Stepwise mutation of a minibinder against a bacterial ABM domain-containing protein

Target sequence: MTVSVLLEGTLKDGERDGFTALLTEKFKLTKTFDGFQTIDLTYNVEDPNNWVITELWDSKEDYEKYLKFRQEDGTLDDVASVCASGPSVRIFDIVDTSS

Starting binder sequence: DNEALAKVLKEALRAYRFVRAARKLVQEVKDKEKLRKFYPVFIEDHNRLLEKREKSPYPEIFSEVIALYEELKDEMERKLSQ

Predicted starting complex, target first:
Amino acid sequence: MTVSVLLEGTLKDGERDGFTALLTEKFKLTKTFDGFQTIDLTYNVEDPNNWVITELWDSKEDYEKYLKFRQEDGTLDDVASVCASGPSVRIFDIVDTSS
Amino acid sequence: DNEALAKVLKEALRAYRFVRAARKLVQEVKDKEKLRKFYPVFIEDHNRLLEKREKSPYPEIFSEVIALYEELKDEMERKLSQ
């Protein structure tokens, strides 16, 4: 069942350009994983260091395999190192509201 | 100096973690189309790593991890040719 994934955090001052560049590069591989659907990096319009990554995956299991790869390759540690708070990860079931 | 060396060691560690994670993924892959999508992204990272070695004051630090990249590159190419 398709899941929605939200990652959230707030960057240390001055880290935004590097963070955007890091994720732009990392997302190239992300898009090649089985079950990948979409990924977007967003920044809060009222707090430019506050970020949210929104993702869609075919299943929780597919996302968890991808997340484990990013834990093992050190990306999660790199992200944490530039954050003043977070990152946090939450996974949601999608409820059909189209009727 | 110390700052330059620390920067090189950090990049070598990143590359080492990446190639180890990538090897596990490649060893477990069953779908050739997944491998075909992964390969060019890996090659791009490999080329950046080679460029960093060429410009580094400590190129020898990259030797072991580059050998791991070459092994994985060869393994992927063999799988894709089958």
């Amino acid at each position: 069942m398709t899941v929605s994934v939200l990652l959230e955090g707030t960057l240390k001052d001055g880290e935004r350009d590097g963070f955007t560049a890091l994720l732009t590069e990392k997302f190239k591989l992300t898009k090649t994983f089985d079950g990948f659907q979409t990924i977007d990096l967003t920044y809060n319009v009222e707090d430019p260091n506050n970020w949210v990554i929104t993702e869609l995956w075919d299943s929780k299991e597919d996302y968890e395999k991808y997340l484990k790869f990013r834990q093992e390759d050190g990306t999660l540690d790199d992200v944490a190192s530039v954050c003043a708070s977070g990152p946090s990860v939450r996974i949601f079931d999608i409820v059909d509201t189209s009727s | 100096d110390n700052e330059a060396l620390a920067k090189v060691l950090k990049e070598a560690l990143r590359a080492y973690r990446f190639v180890r994670a990538a090897r596990k993924l490649v060893q477990e892959v069953k779908d050739k189309e997944k491998l075909r999508k992964f390969y060019p992204v890996f090659i791009e990272d490999h080329n950046r790593l080679l460029e960093k070695r060429e410009k580094s004051p400590y190129p020898e630090i990259f030797s072991e991890v580059i050998a791991l990249y070459e092994e994985l590159k060869d393994e992927m190419e063999r799988k894709l040719s089958q």

The site on this ABM domain-containing protein is mostly helical. One stretch of the target carries Glu25, Lys28, Leu29 and Thr32, followed by Phe33 and Asp34 in a loop. Another carries Phe69 and an acidic run from Glu72 to Asp78. The 82-residue binder lays helix 1 mainly against the second stretch and helix 2 against the first. All complexes are computer models, so structures and binding outcomes alike are predictions, not measurements. Each step mutates the best design so far and is compared with it.

Step 1 is Arg17Lys/Arg48Asn. Arg17, in helix 1, rests against target Asp73, while Arg48, in helix 2, forms a salt bridge with target Glu25 and lies near the like-charged Lys28. The variant is predicted to bind worse than the starting design. Lys17 still meets Asp73, but Asn48 only grazes Glu25. Either the lost salt bridge or the shorter side chain at 17 could be responsible.

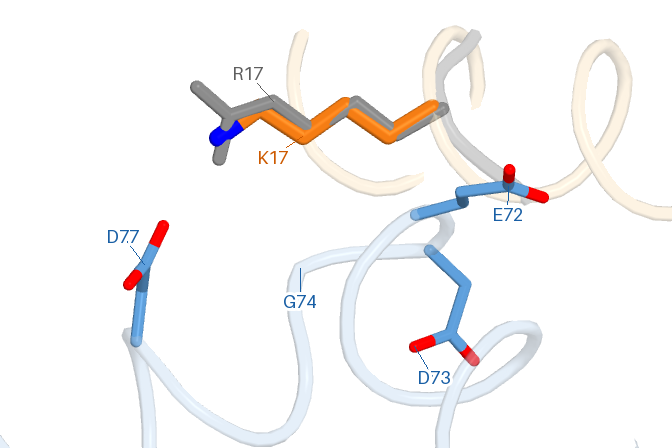
Arg17Lys beside target Glu72, Asp73, Gly74 and Asp77, with the old side chain gray, the new one orange and target residues blue. The close-ups each come from a single predicted structure, whose polar contacts are dashed; the description keeps to bonds found in a majority of the models.

Step 2 is Lys37Ala, at a helix 2 position that leans on target Thr32. Predicted binding improves, and the mutation is carried forward. Alanine keeps the Thr32 contact, and across the interface binder Arg17 gains hydrogen bonds to the backbone of target Gln71 and Glu72. Trimming a long, flexible side chain may let the binder settle more favorably.

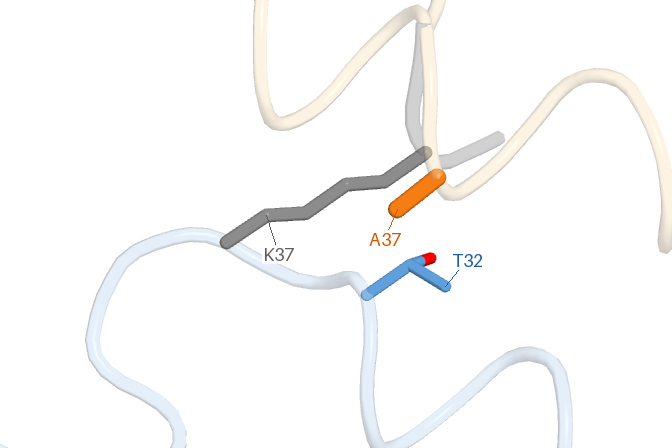
Lys37Ala beside target Thr32.

Step 3 is Arg17Pro. Besides those backbone hydrogen bonds, Arg17 now lies against target Asp73 and Gly74 and forms a salt bridge with Asp77. The modelled association is weaker than in the best design so far. Proline retains only the Asp73 contact, although binder Arg14 finds a salt bridge with target Asp78. That gain apparently cannot replace the lost polar network, and proline may also strain the helix.

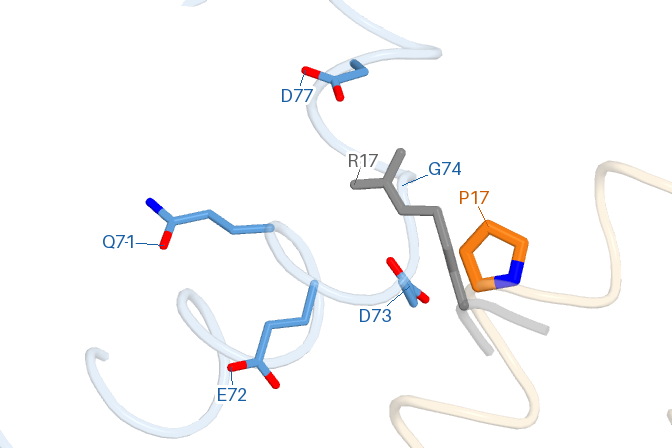
Arg17Pro with target Gln71 through Gly74 and Asp77.

Step 4 is Glu44Arg, in helix 2. The glutamate pairs with target Lys28 but also sits near the like-charged Glu25. This variant looks like a worse binder in the model. Arg44 reverses the arrangement, pairing with Glu25 while pressing against the positive Lys28, and binder Lys24 comes near target Lys68. With opposite charges side by side on the target, the new salt bridge seems to cost more in repulsion than it returns.

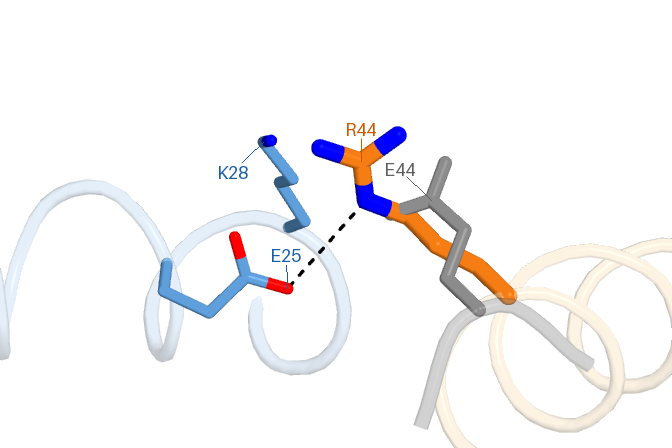
Glu44Arg with target Glu25 and Lys28.

Step 5 is Arg17Gly, removing the side chain that reaches the target's Gln71 and Glu72 backbone and Asp77. Predicted binding worsens sharply. The model no longer places the binder with confidence, so no new contacts can be described. Glycine offers none of arginine's side-chain interactions and favors helices poorly, and both effects may contribute.

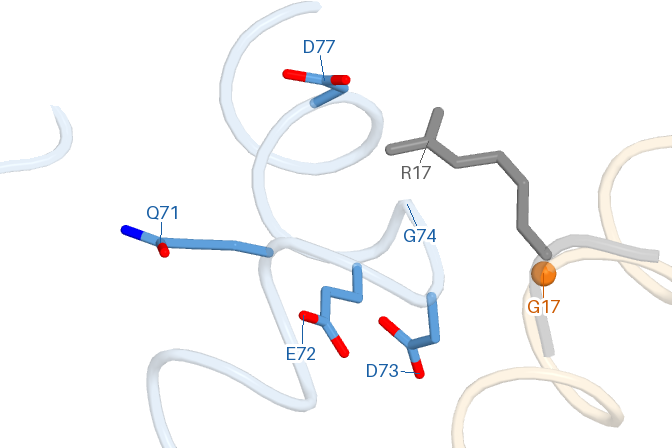
Arg17Gly with target Gln71 through Gly74 and Asp77.

Step 6 is Ala21Lys/Ala37Ile. Ala21, in helix 1, nestles against target Phe69, Glu72 and Asp73, and Ala37 touches target Thr32. The computed association is far weaker, with no reliable binding geometry. A lysine might seem suited to the nearby acids, but there may be no room for it. The isoleucine could also be at fault.

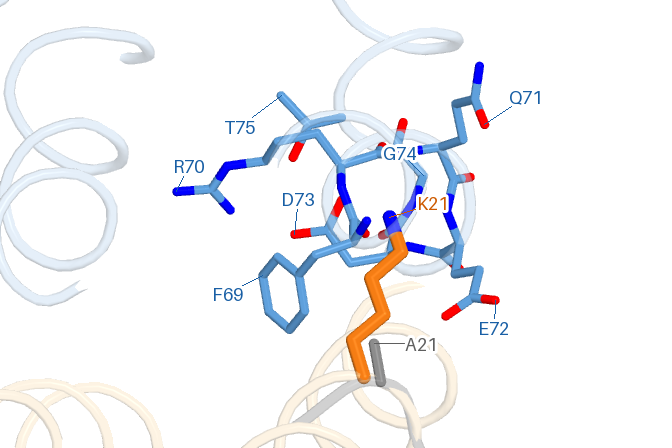
Ala21Lys, laid onto the earlier design's pose, with target Phe69 through Thr75.

Step 7 is Ala21Ser alone, adding a hydroxyl to the methyl group that meets target Phe69, Glu72 and Asp73. The variant looks like a much worse binder in the model, and its placement is uncertain. So small a change suggests a snug, water-excluding contact, where a hydroxyl would shed its water without finding a good partner.

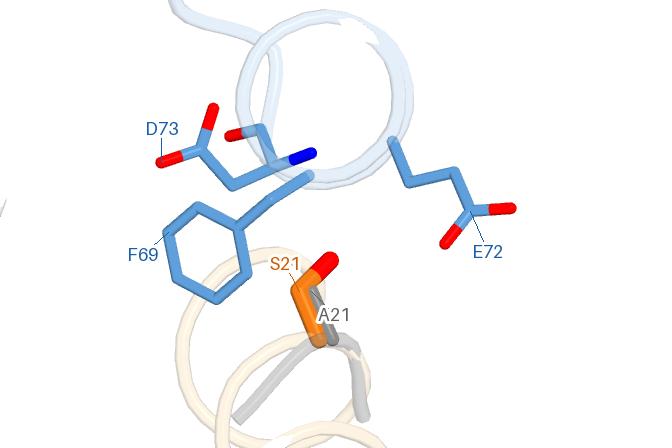
Ala21Ser with target Phe69, Glu72 and Asp73.

Step 8 is Phe18Met, in helix 1, where the ring lies against target Leu29 and Phe69. Predicted binding worsens greatly. Methionine keeps Phe69 but loses Leu29, and binder Arg17 loses its hydrogen bonds to the target backbone. The flexible side chain may disturb the seating of its neighbor, though the contacts do not fully explain so large a drop.

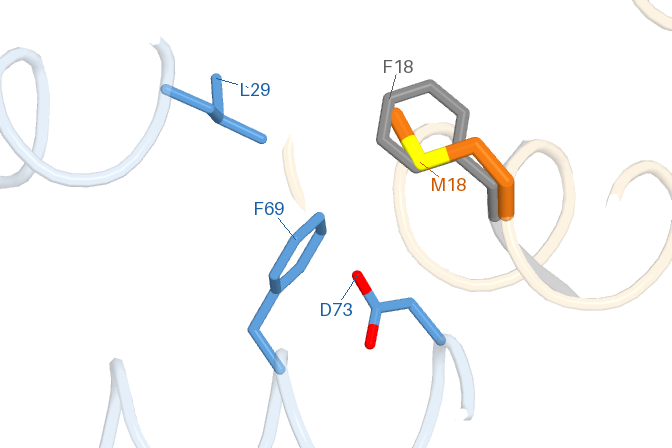
Phe18Met with target Leu29, Phe69 and Asp73.

Step 9 is Arg48Asp, reversing the charge that pairs with target Glu25. The modelled association is about as strong as in the best design so far, which is retained. Asp48 makes no lasting contact with the target. This salt bridge therefore seems dispensable, which points to Arg17Lys as the likelier cause of the decline in step 1.

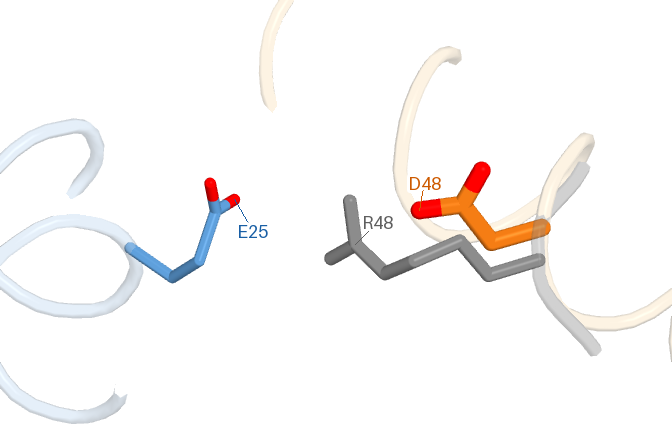
Arg48Asp beside target Glu25.

Step 10 is Gln27Asn/Ile43Val, shortening residues in helices 1 and 2 that have no persistent contact with the target. In the model, the variant looks like neither a better nor a worse binder, and it is not kept. The new residues also stay clear of the target, which probably explains the indifference.

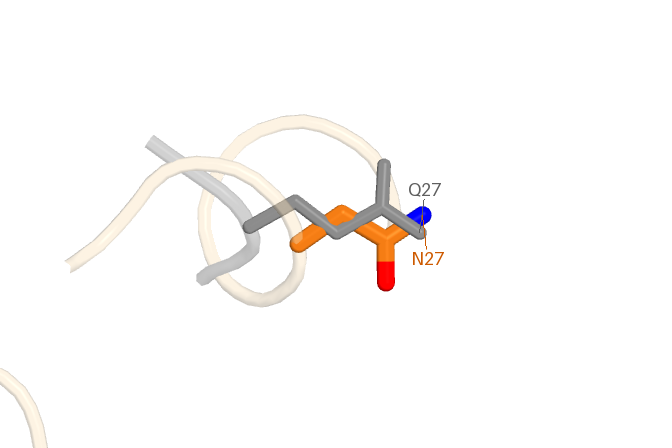
Gln27Asn, with no target residue close enough to be drawn.

Step 11 is Ala21Leu, placing a larger nonpolar group where alanine meets target Phe69, Glu72 and Asp73. Predicted binding worsens severely, and the complex has no well-defined arrangement. Leucine would ordinarily suit an aromatic partner, so crowding is the likely problem. Together with serine, it suggests that this position needs to be both small and nonpolar.

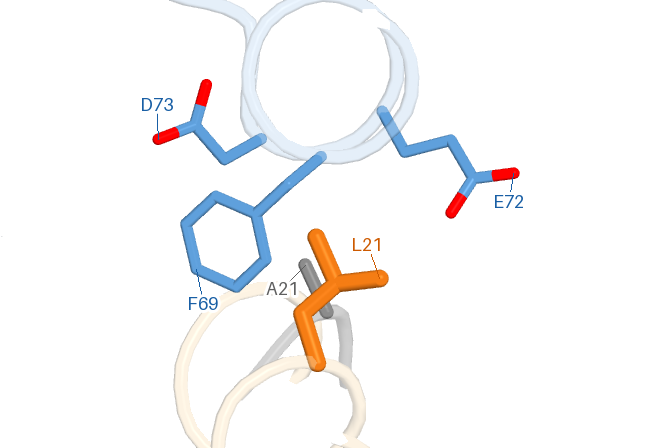
Ala21Leu with target Phe69, Glu72 and Asp73.

Step 12 is Phe18Ser, removing the ring that contacts target Leu29 and Phe69. The computed association is about as strong as before, and the mutation is not adopted. Serine only brushes target Asp73. Elsewhere, binder Arg14 moves away from the like-charged target Lys26 and pairs with Asp78, and binder Lys34 hydrogen bonds to the backbone of target Thr32. These gains may offset the lost packing, so a small residue here can apparently permit an adjustment that methionine does not.

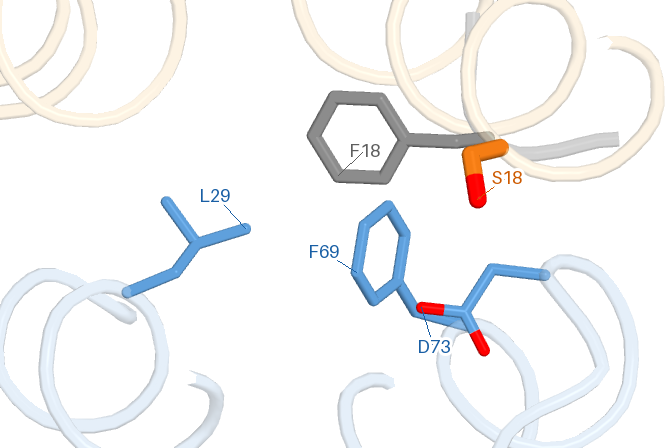
Phe18Ser with target Leu29, Phe69 and Asp73.

Step 13 is Arg17His, again at the residue linking the target's Gln71 and Glu72 backbone with Asp77. The variant looks like a far worse binder in the model. Histidine touches only Asp73. Being shorter and mostly uncharged, it probably cannot span the groups that arginine engages.

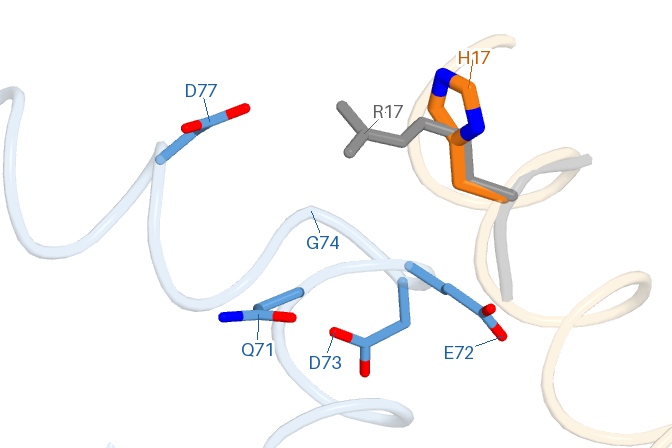
Arg17His with target Gln71 through Gly74 and Asp77.

Step 14 is Ala22Pro/Leu25Met, both in helix 1. Ala22 just reaches target Phe69, and Leu25 sits against Phe33 and Phe69. Predicted binding worsens drastically, leaving no trustworthy placement. Proline in mid-helix may distort the binding face, but an effect of methionine on the aromatic contacts cannot be separated from this.

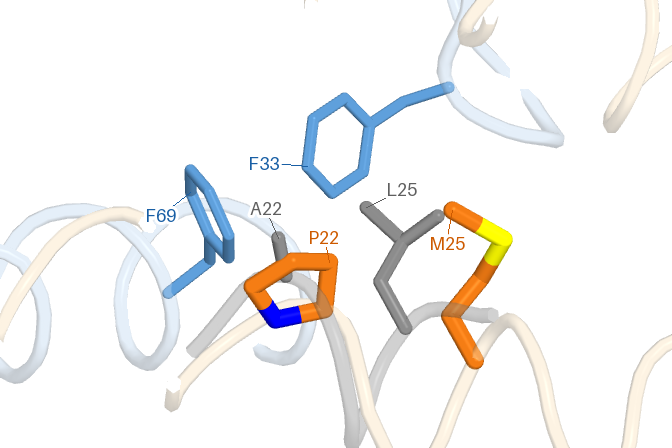
Ala22Pro/Leu25Met, laid onto the earlier design's pose, with target Phe33 and Phe69.

Step 15 is Lys24Tyr/Val41Tyr. Lys24, in helix 1, forms a salt bridge with target Glu72, and Val41, in helix 2, rests on target Lys28 and Leu29. The modelled association is much weaker, and the binder's position is unresolved. The lost charge pair, a bulky ring in valine's space, or both could account for this.

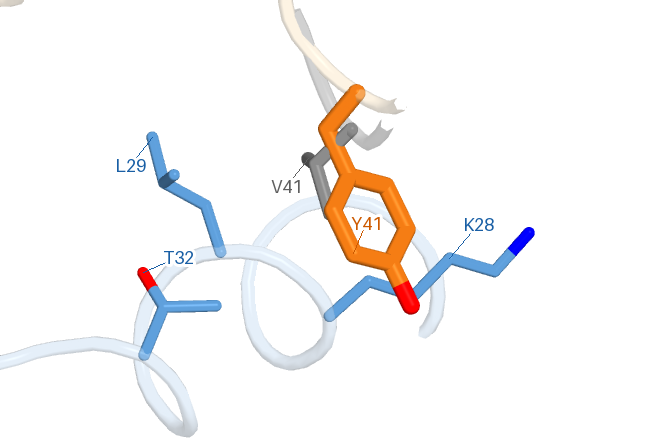
Val41Tyr with target Lys28, Leu29 and Thr32.

Step 16 is Phe18Ala/Phe38Leu. Both rings contact target Leu29, Phe38 from helix 2, and Phe18 also meets target Phe69. The variant looks like a better binder in the model, and both mutations are carried forward. Ala18 only skims target Asp73, and Leu38 lightly touches Leu29 and Thr32. However, binder Phe42 now reaches Leu29, and binder Arg14 lies against target Asp78 in a salt bridge, while binder Lys34 and Arg48 lose some packing. Removing bulk may let the helices reseat, although neither mutation can be credited alone.

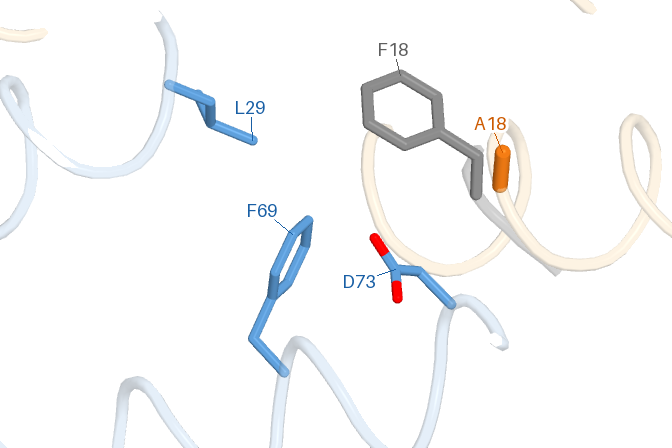
Phe18Ala with target Leu29, Phe69 and Asp73.

Step 17 is Ala21Val/Val41Ser. In the best design so far, Ala21 contacts target Phe69 and Asp73, and Val41 contacts target Leu29. Predicted binding worsens steeply, and no dependable complex emerges. Crowding by valine would agree with the other results at position 21, but serine at 41 may also spoil a nonpolar contact.

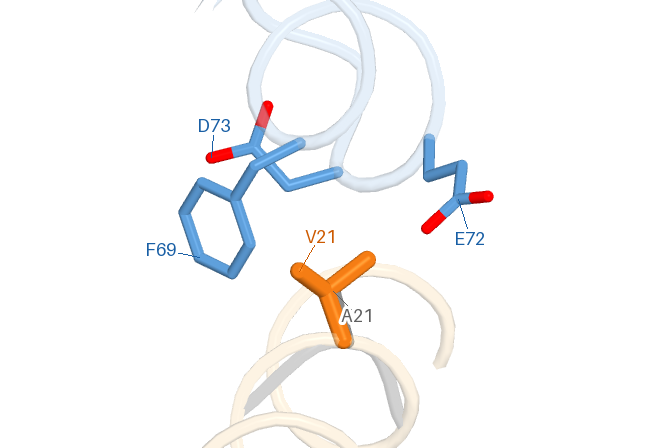
Ala21Val, laid onto the earlier design's pose, with target Phe69, Glu72 and Asp73.

Step 18 is Leu38Arg, where the leucine makes only glancing contact with target Leu29 and Thr32. The computed association is far stronger, and the mutation is kept. Arg38 lies against both residues and hydrogen bonds to the side chain and backbone of Thr32, while binder Arg14 adds contact with target Gly74. Arginine probably suits this border between nonpolar and polar surface because its hydrocarbon stem can pack while its tip donates hydrogen bonds.

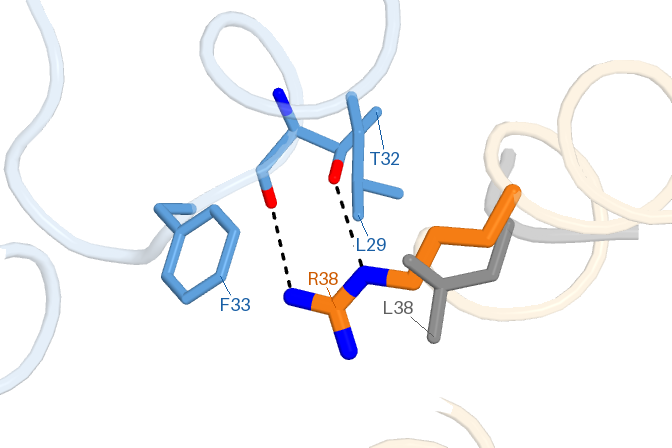
Leu38Arg with target Leu29, Thr32 and Phe33.

The best design overall differs from the start by Phe18Ala/Lys37Ala/Phe38Arg. It is predicted to bind far better, and its interface is modelled with confidence.

Final binder sequence: DNEALAKVLKEALRAYRAVRAARKLVQEVKDKEKLRARYPVFIEDHNRLLEKREKSPYPEIFSEVIALYEELKDEMERKLSQ

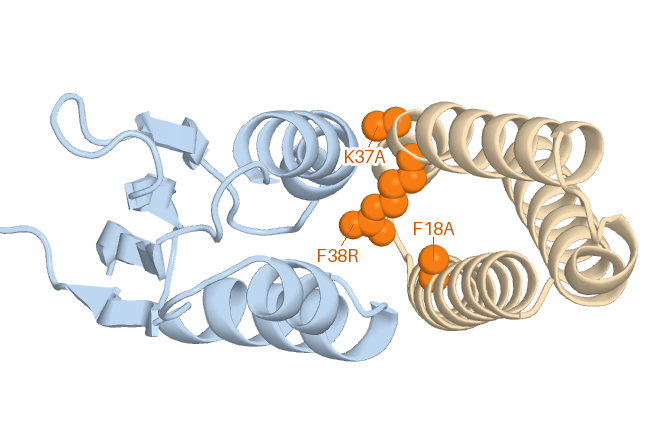
The whole final complex, with the target pale blue, the binder pale orange and side chains that differ from the start as orange spheres.

For this target, the predictions favor a closely fitted nonpolar center bordered by long, positive side chains. At the center, binder position 21 needs alanine against target Phe69 and Asp73. Binder Leu25, Val41 and Phe42 cover target Leu29, with Leu25 also reaching Phe33 and Phe69, though none is tested alone. At the borders, arginine is favored at 17, for the target's Gln71 and Glu72 backbone and Asp77, and at 38, for Leu29 and Thr32. Binder Arg14, Lys24 and Lys34 add salt bridges to target Asp78, Glu72 and Asp34, respectively, whereas the bridge from Arg48 appears optional. Alanine is favored at 37, and also serves at 18 alongside the change at 38. The predictions argue against larger or polar residues at 21, replacing Arg17, methionine at 18, arginine at 44 beside target Lys28, and probably proline within helix 1.